Side-chain substitutions in a nanobody against a bacterial arsenical resistance operon repressor

The starting design is a nanobody (VHH) modeled with all three of its CDR loops against a bacterial helix-turn-helix arsenical resistance operon repressor.

Target sequence: MEQNYKAYAKSLKVLSDETRLKIMDLLGEGELCACELLEEFSITQPTLSYHMKMLCDSGLVVSRKDGSMVKYTLNHDSLDDLKAFFKHMASGMLV

Starting nanobody sequence: EVQLVESGGGLVQPGGSLRLSCAASGFEFEFASMSWVRQAPGKGLEWVADIDSWGDDTYYVDSVKGRFTISRDNAKKSLYLQMNSLRAEDTAVYYCAIIIPLTSSGYKIQHRGQGTLVTVSS

Modelled complex:
């Protein structure tokens, strides 16, 4: 229980950023590389790398190497867990 | 392809020390939080320690606090576990892992290596 709240707080802190929310939304459509993500933002490669490190460190996004290219996907297990937490809160509110 | 390869296990007497290593490849190691988990003979998996991708935040199961130290070297794509003051109950196969913490005070292993056996025998 207490470990779960730390994980939730970390994920929510990471998601509390407009750029990272947009990255998550884009990844909802499938696997993307950094170049594809950069096409959607007016940011530099180092700035994108910072955001991707935040997302990967939290477990919300996973990376894999494909030759010299890095590709990113949503971690659906992590998102399902977070979704279950919100559903739990909402059920407690509905009477 | 994500690969995690553990080494450094062996036979040690109680009170002794071992240092485990894990070589990582196939992902951005320096972006990922990393964990050690272990499995004692005939038992389920037990989470042991976590470290964030910067190496700044570390967490330990109560039974190993003050005796074990998790660390990482992002330049070498390597994760470590320094185990001091070893006890018989530390006998287990130790796995380098990427885990997902779950709401039910558990976790899910996303990836792990083959493991390295640590035997603490008097």
């Amino acid at each position: 229980m207490e470990q779960n709240y730390k994980a939730y707080a970390k994920s929510l802190k990471v998601l509390s950023d407009e750029t990272r929310l947009k990255i998550m939304d884009l990844l909802g459509e499938g696997e993307l590389c950094a170049c594809e993500l950069l096409e959607e933002f007016s940011i530099t490669q180092p700035t994108l790398s910072y955001h991707m490190k935040m997302l990967c460190d939290s477990g919300l996004v996973v990376s894999r190497k494909d030759g010299s290219m890095v590709k990113y996907t949503l971690n659906h297990d992590s998102l399902d867990d977070l979704k279950a937490f919100f559903k739990h809160m909402a059920s407690g509110m509905l009477v | 392809e994500v690969q995690l390869v553990e080494s450094g296990g062996g036979l040690v007497q109680p009170g002794g020390s071992l240092r485990l290593s894990c070589a990582a490849s196939g992902f951005e190691f320096e972006f990922a939080s990393m964990s050690w988990v272990r499995q004692a003979p005939g038992k389920g998996l037990e989470w042991v320690a976590d470290i964030d991708s910067w190496g700044d935040d570390t967490y330990y199961v109560d039974s190993v606090k003050g005796r074990f130290t998790i660390s990482r070297d992002n330049a070498k794509k390597s994760l470590y576990l320094q185990m001091n003051s070893l006890r018989a109950e530390d006998t287990a196969v130790y796995y380098c892992a990427i885990i997902i913490p779950l709401t039910s005070s558990g976790y899910k292993i996303q990836h792990r290596g083959q493991g390295t056996l640590v035997t603490v025998s008097s």

Residues are numbered sequentially along each chain, not by an antibody scheme. CDR1 lies across the target's strand residues S63, K65, V70 and Y72 and the helix bearing K53, C56 and D57. CDR2 meets the same helix, where binder S33 and S53 both hydrogen-bond to target D57. CDR3 reaches the target's helical residues N4, A7, Y8, D77 and D81. All structures and changes in binding described here are computed predictions, and none has been checked by measurement. Each mutant is compared with the reference, the best design up to that point.

The first mutant carries T103R in CDR3, replacing a threonine that contacts target Y8 and hydrogen-bonds with N4 and D81. The modeled complex suggests that T103R leaves binding about the same, and the reference is unchanged. The nanobody adopts a different pose, with the arginine against target C33 and M69 and in a salt bridge with E36, so the result says little about how arginine suits the original site.

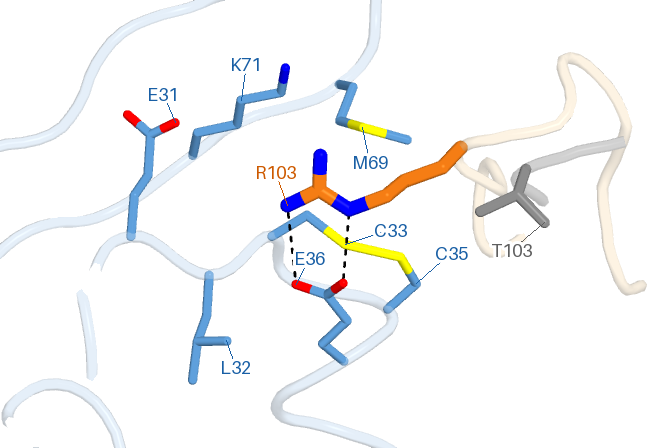
T103R near target C33, E36, M69 and K71, with the old binder laid onto the new pose, the old side chain in gray, the new one in orange and target residues in blue. Dashes in these pictures mark polar contacts in a single prediction; some don't hold up in repeat predictions, and the text doesn't count them.

L102S replaces a CDR3 leucine that rests against target D81 and makes a backbone hydrogen bond to N4. Under this substitution, predicted affinity goes down, and the starting design remains the reference. The mutant cannot be placed reliably on the target, so no contacts are available to explain the loss.

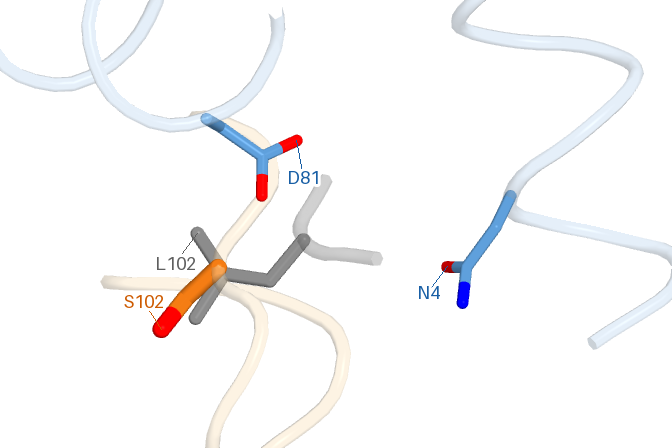
L102S laid onto the reference pose, beside target N4 and D81.

T103Y puts an aromatic ring in place of the threonine that meets target N4, Y8 and D81. With T103Y in place, computed binding rises, and this mutant becomes the reference. The tyrosine lies against target M1, Y8, F85 and H88, hydrogen-bonds to H88, and makes backbone hydrogen bonds to Y8 and D81. Its ring probably fills an aromatic patch that threonine is too short to span.

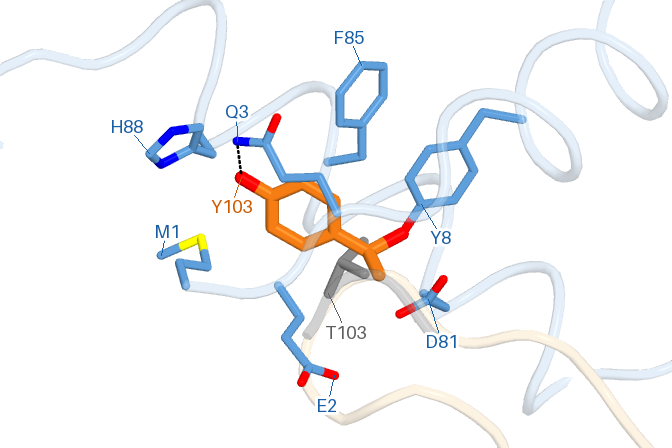
T103Y among target M1, Y8, D81, F85 and H88.

S33D alters a CDR1 serine that hydrogen-bonds to both the backbone and the side chain of target D57. Modeling suggests that it greatly loosens binding, and it is not kept. No dependable pose emerges. Aspartate lacks the serine's hydrogen-bond donor and would bring one negative charge up to another, which likely explains the loss.

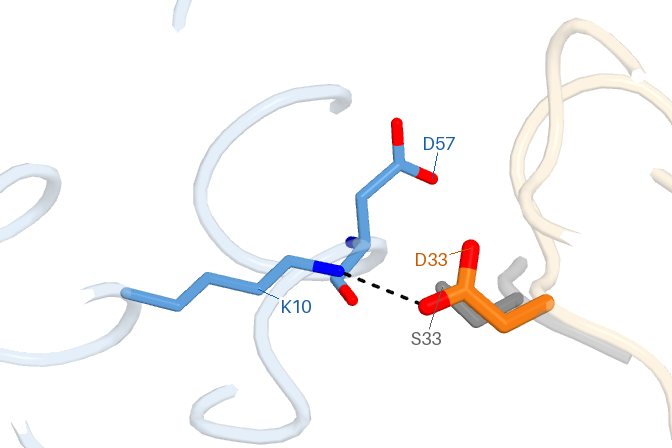
S33D with target K10 and D57.

The next mutant combines S53W in CDR2 with P101L in CDR3. In the reference, the serine sits against target D57 and hydrogen-bonds to it, while the proline touches target A7. Under the pair, predicted affinity drops steeply, and neither is retained. The bound arrangement is uncertain. Tryptophan may crowd the target aspartate, but its effect cannot be separated from that of losing the proline.

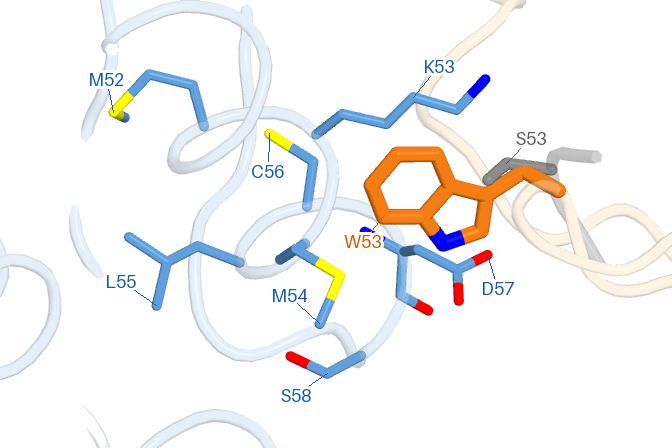
S53W laid onto the reference pose, near target K53, C56, D57 and S58.

F27L changes a CDR1 phenylalanine that only grazes target S63 and K65. With leucine in place, modeled binding falls, so the phenylalanine stays. Leucine grazes the same residues, and the contacts do not explain the result. The ring may help to support the shape of the loop.

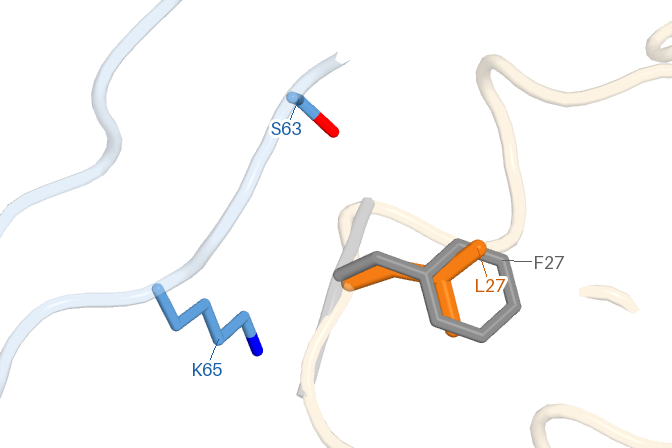
F27L beside target S63 and K65.

L102S is now made on the reference carrying Y103, where the leucine still leans on target D81. The modeled complex suggests that it greatly tightens binding, and the mutant becomes the reference. Binder S102 makes a backbone hydrogen bond to target N4, and binder P101 gains contact with target Y8. A small residue may let the loop settle closer once the tyrosine anchors it. The same substitution is unfavorable beside T103, so its effect depends on its neighbor.

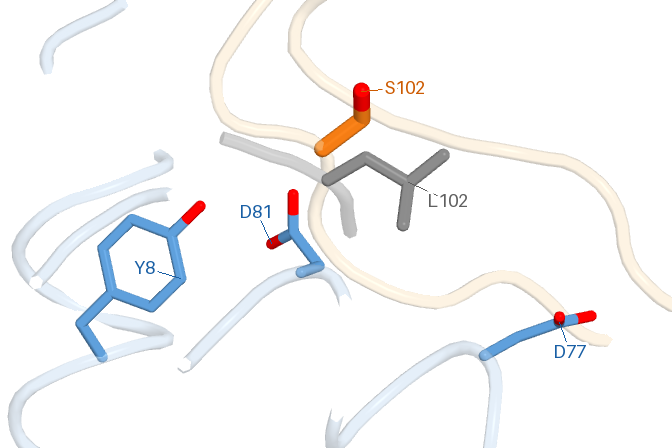
L102S with target Y8, D77 and D81.

P101Q and G106P together alter CDR3, where the proline contacts target A7 and Y8 and the glycine brushes N4. Under these substitutions, expected affinity goes down sharply, and both are set aside. The mutant has no well-defined position on the target. Removing one proline and placing another at a flexible glycine could reshape the loop, though neither change is tested alone.

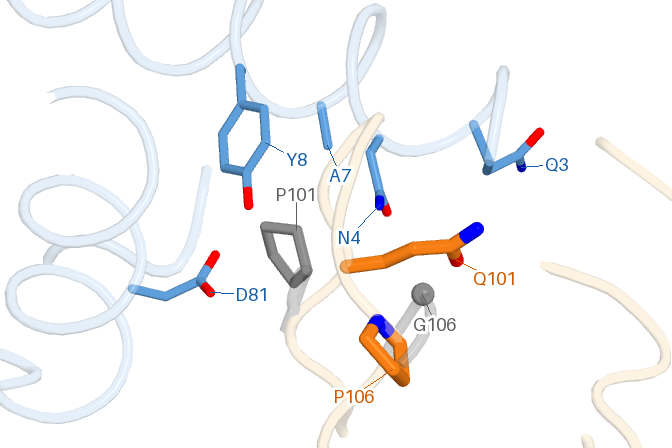
P101Q and G106P laid onto the reference pose, near target N4, A7 and Y8.

E30D in CDR1 is paired with Y103F in CDR3. The glutamate makes a backbone hydrogen bond to target K53, while the tyrosine contacts target F85 and H88 and hydrogen-bonds to the latter. With both in place, predicted binding stays about level, and the reference is unchanged. Binder D30 keeps the backbone bond, and F103 keeps the ring contacts without the bond to H88. Unless the two effects offset each other, the ring seems to matter more than its hydroxyl.

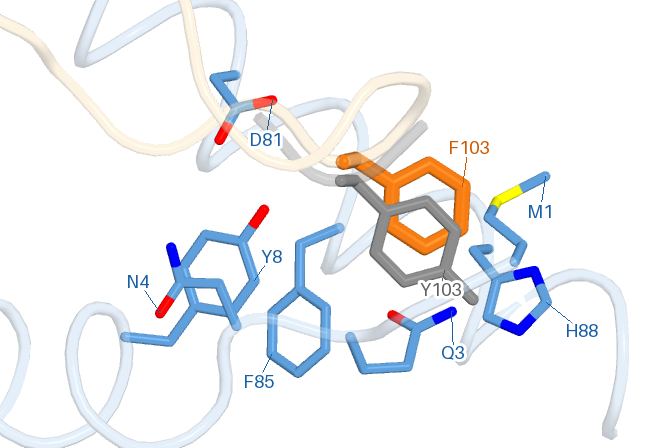
Y103F among target Y8, D81, F85 and H88.

S53E replaces the CDR2 serine that holds target D57 through both backbone and side-chain hydrogen bonds. The model points to much looser binding than in the reference, and the serine is retained. Although no reliable pose is obtained, a longer, negatively charged side chain would plausibly both crowd and repel the target aspartate.

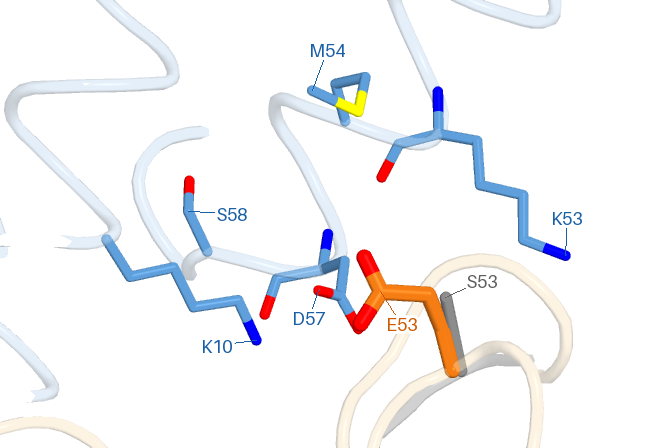
S53E laid onto the reference pose, near target K10, K53 and D57.

Q110L changes a CDR3 glutamine that, in the current reference, hydrogen-bonds to target N75 and D77. Under Q110L, computed affinity goes down by a wide margin, and the substitution is dropped. Leucine makes only glancing contact with target V62, N75 and D77. This polar spot appears to need hydrogen bonds that a hydrocarbon side chain cannot supply.

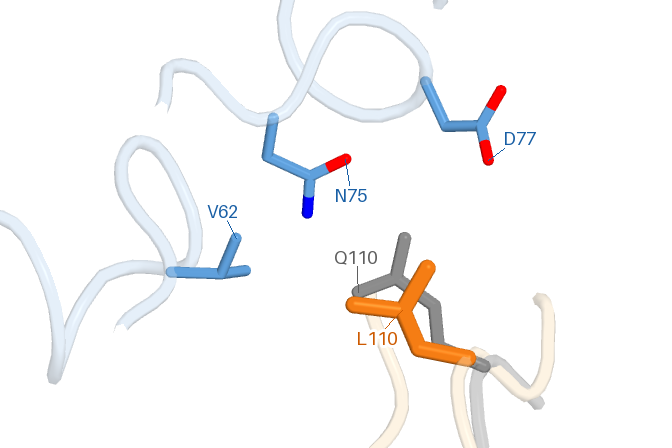
Q110L with target V62, N75 and D77.

S102R puts a long, positively charged side chain on the CDR3 residue whose backbone bonds to target N4. With arginine in place, predicted binding falls steeply, and the reference keeps serine. Arginine preserves that bond and lies against target D81, and binder Y103 gains a backbone bond to N4, but binder P101 loses contact with target Y8. That contact is also absent with leucine at 102, suggesting that bulk here holds the loop away even when the charge complements the target.

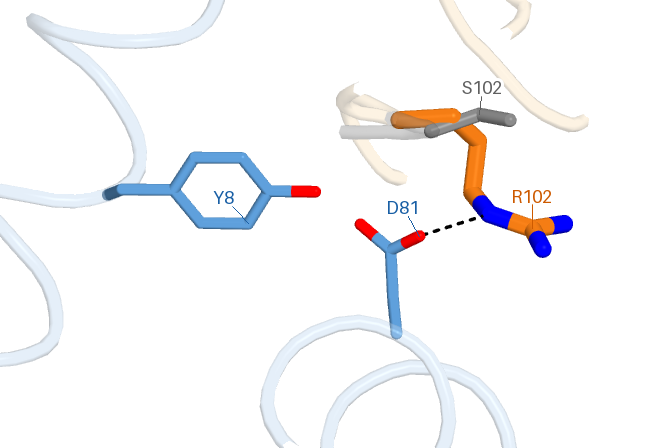
S102R beside target Y8 and D81.

E28D and W54F shrink a residue each in CDR1 and CDR2. The glutamate lies along target S63, V70 and Y72, hydrogen-bonding to Y72 and through its backbone to S63, while the tryptophan covers target K53, M54 and D57. Modeling suggests that the pair greatly loosens binding, and neither is carried forward. The mutant's placement is unresolved. Either smaller side chain may fall short of its partners, and the loss cannot be assigned to one.

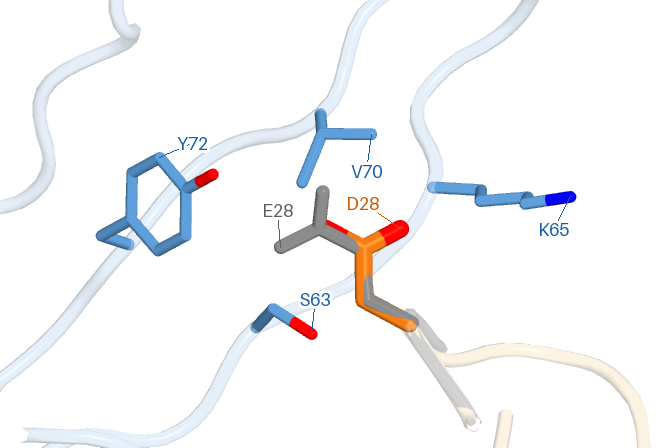
E28D with target S63, K65, V70 and Y72.

S33N introduces a neutral amide at the CDR1 serine that bonds to target D57. Under S33N, predicted affinity goes down sharply, and the reference stands. The model yields no trustworthy pose. Since asparagine and aspartate both fare badly, charge alone is an unlikely explanation, and the site probably has room only for a small side chain.

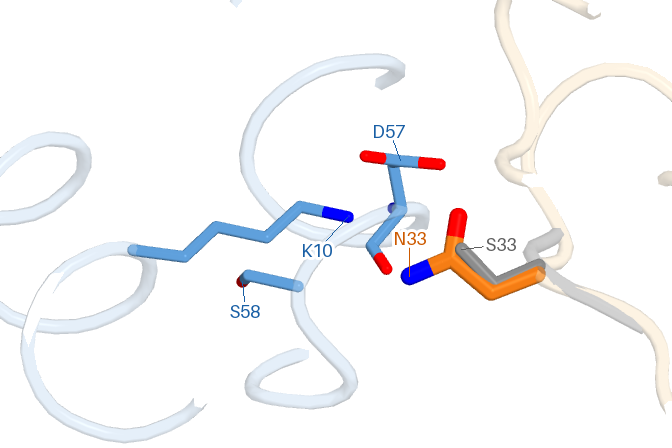
S33N laid onto the reference pose, near target K10, D57 and S58.

A32H in CDR1 is combined with Y59E in CDR2. The alanine makes marginal contact with target C56 and D57, as does the tyrosine with target K6. With both in place, modeled binding rises, and this mutant becomes the reference. The histidine fits against target C56 and V62 and hydrogen-bonds to S63. Binder E59 still only skims target K6, but the binder's own D57 gains a salt bridge to that lysine. Better filling by histidine and more negative charge near the lysine could each contribute, and neither is isolated.

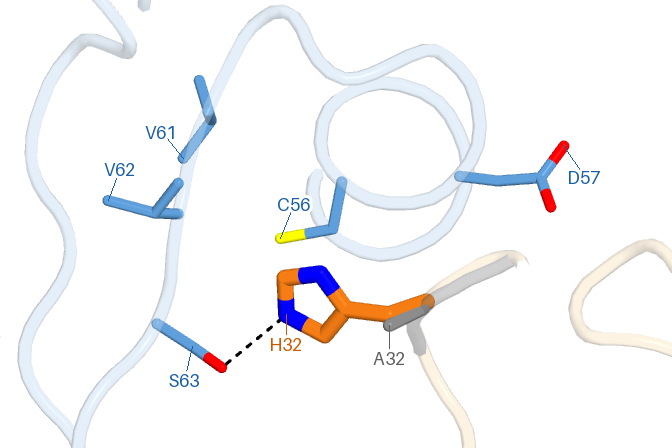
A32H among target C56, D57, V62 and S63.

F31E replaces a CDR1 phenylalanine that nestles against target S49, M52, K53 and C56 and shares a backbone hydrogen bond with target D57. The modeled complex suggests that F31E greatly loosens binding, and it is not kept. Glutamate retains the backbone bond and the contacts with K53 and C56 but loses S49 and M52. It also hydrogen-bonds to target Y72, while binder E28 leaves Y72 for a salt bridge with target K65. The new polar interactions apparently do not repay the loss of the ring's nonpolar packing.

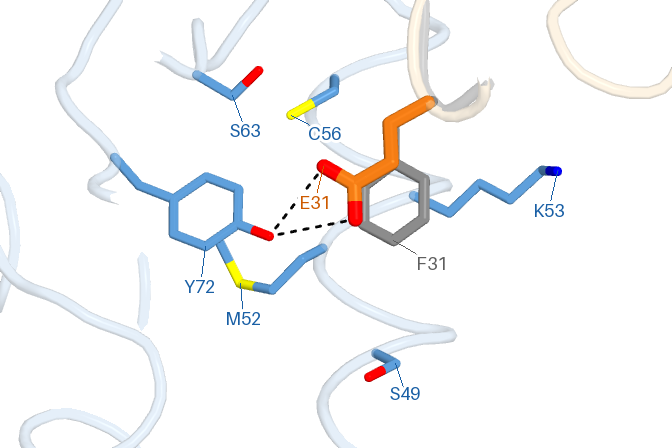
F31E with target S49, M52, K53, C56 and Y72.

The best design overall carries A32H, Y59E, L102S and T103Y. It is predicted to bind far better than the starting design, and its interface is modeled with confidence.

Final nanobody sequence: EVQLVESGGGLVQPGGSLRLSCAASGFEFEFHSMSWVRQAPGKGLEWVADIDSWGDDTEYVDSVKGRFTISRDNAKKSLYLQMNSLRAEDTAVYYCAIIIPSYSSGYKIQHRGQGTLVTVSS

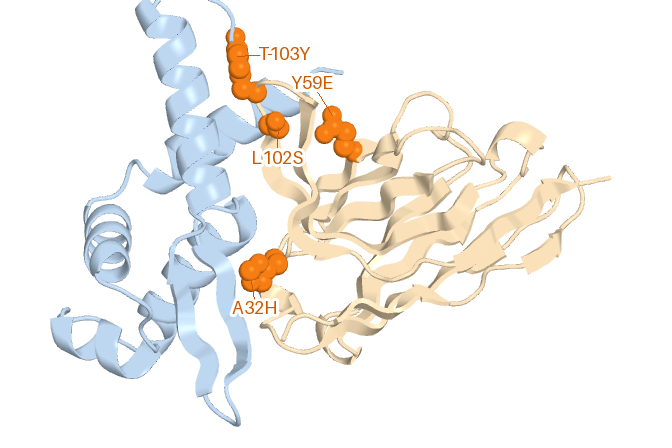
The whole final complex, with the target in pale blue, the binder in pale orange and the side chains that differ from the start as orange spheres.

The predictions favor a binder that meets target D57 with small hydrogen-bond donors, namely serines at binder positions 33 and 53, and covers the surrounding helix with a nonpolar ring at 31. Binder E28 against the target's strands and W54 on the helix are best kept, although they are tested only together. Histidine at 32 and glutamate at 59 are likewise favored as a pair. In CDR3, the predictions favor an aromatic ring at 103 against target F85 and H88, a small residue at 102 once that ring is present, and a hydrogen-bonding glutamine at 110 beside target N75.

They disfavor acidic or larger side chains at binder positions 33 and 53, glutamate at 31, leucine at 27 or 110, and bulk at 102 beside the aromatic ring. Replacing the binder's P101 and G106 together is also predicted to be costly, probably because CDR3 must keep its shape to reach the target's helices.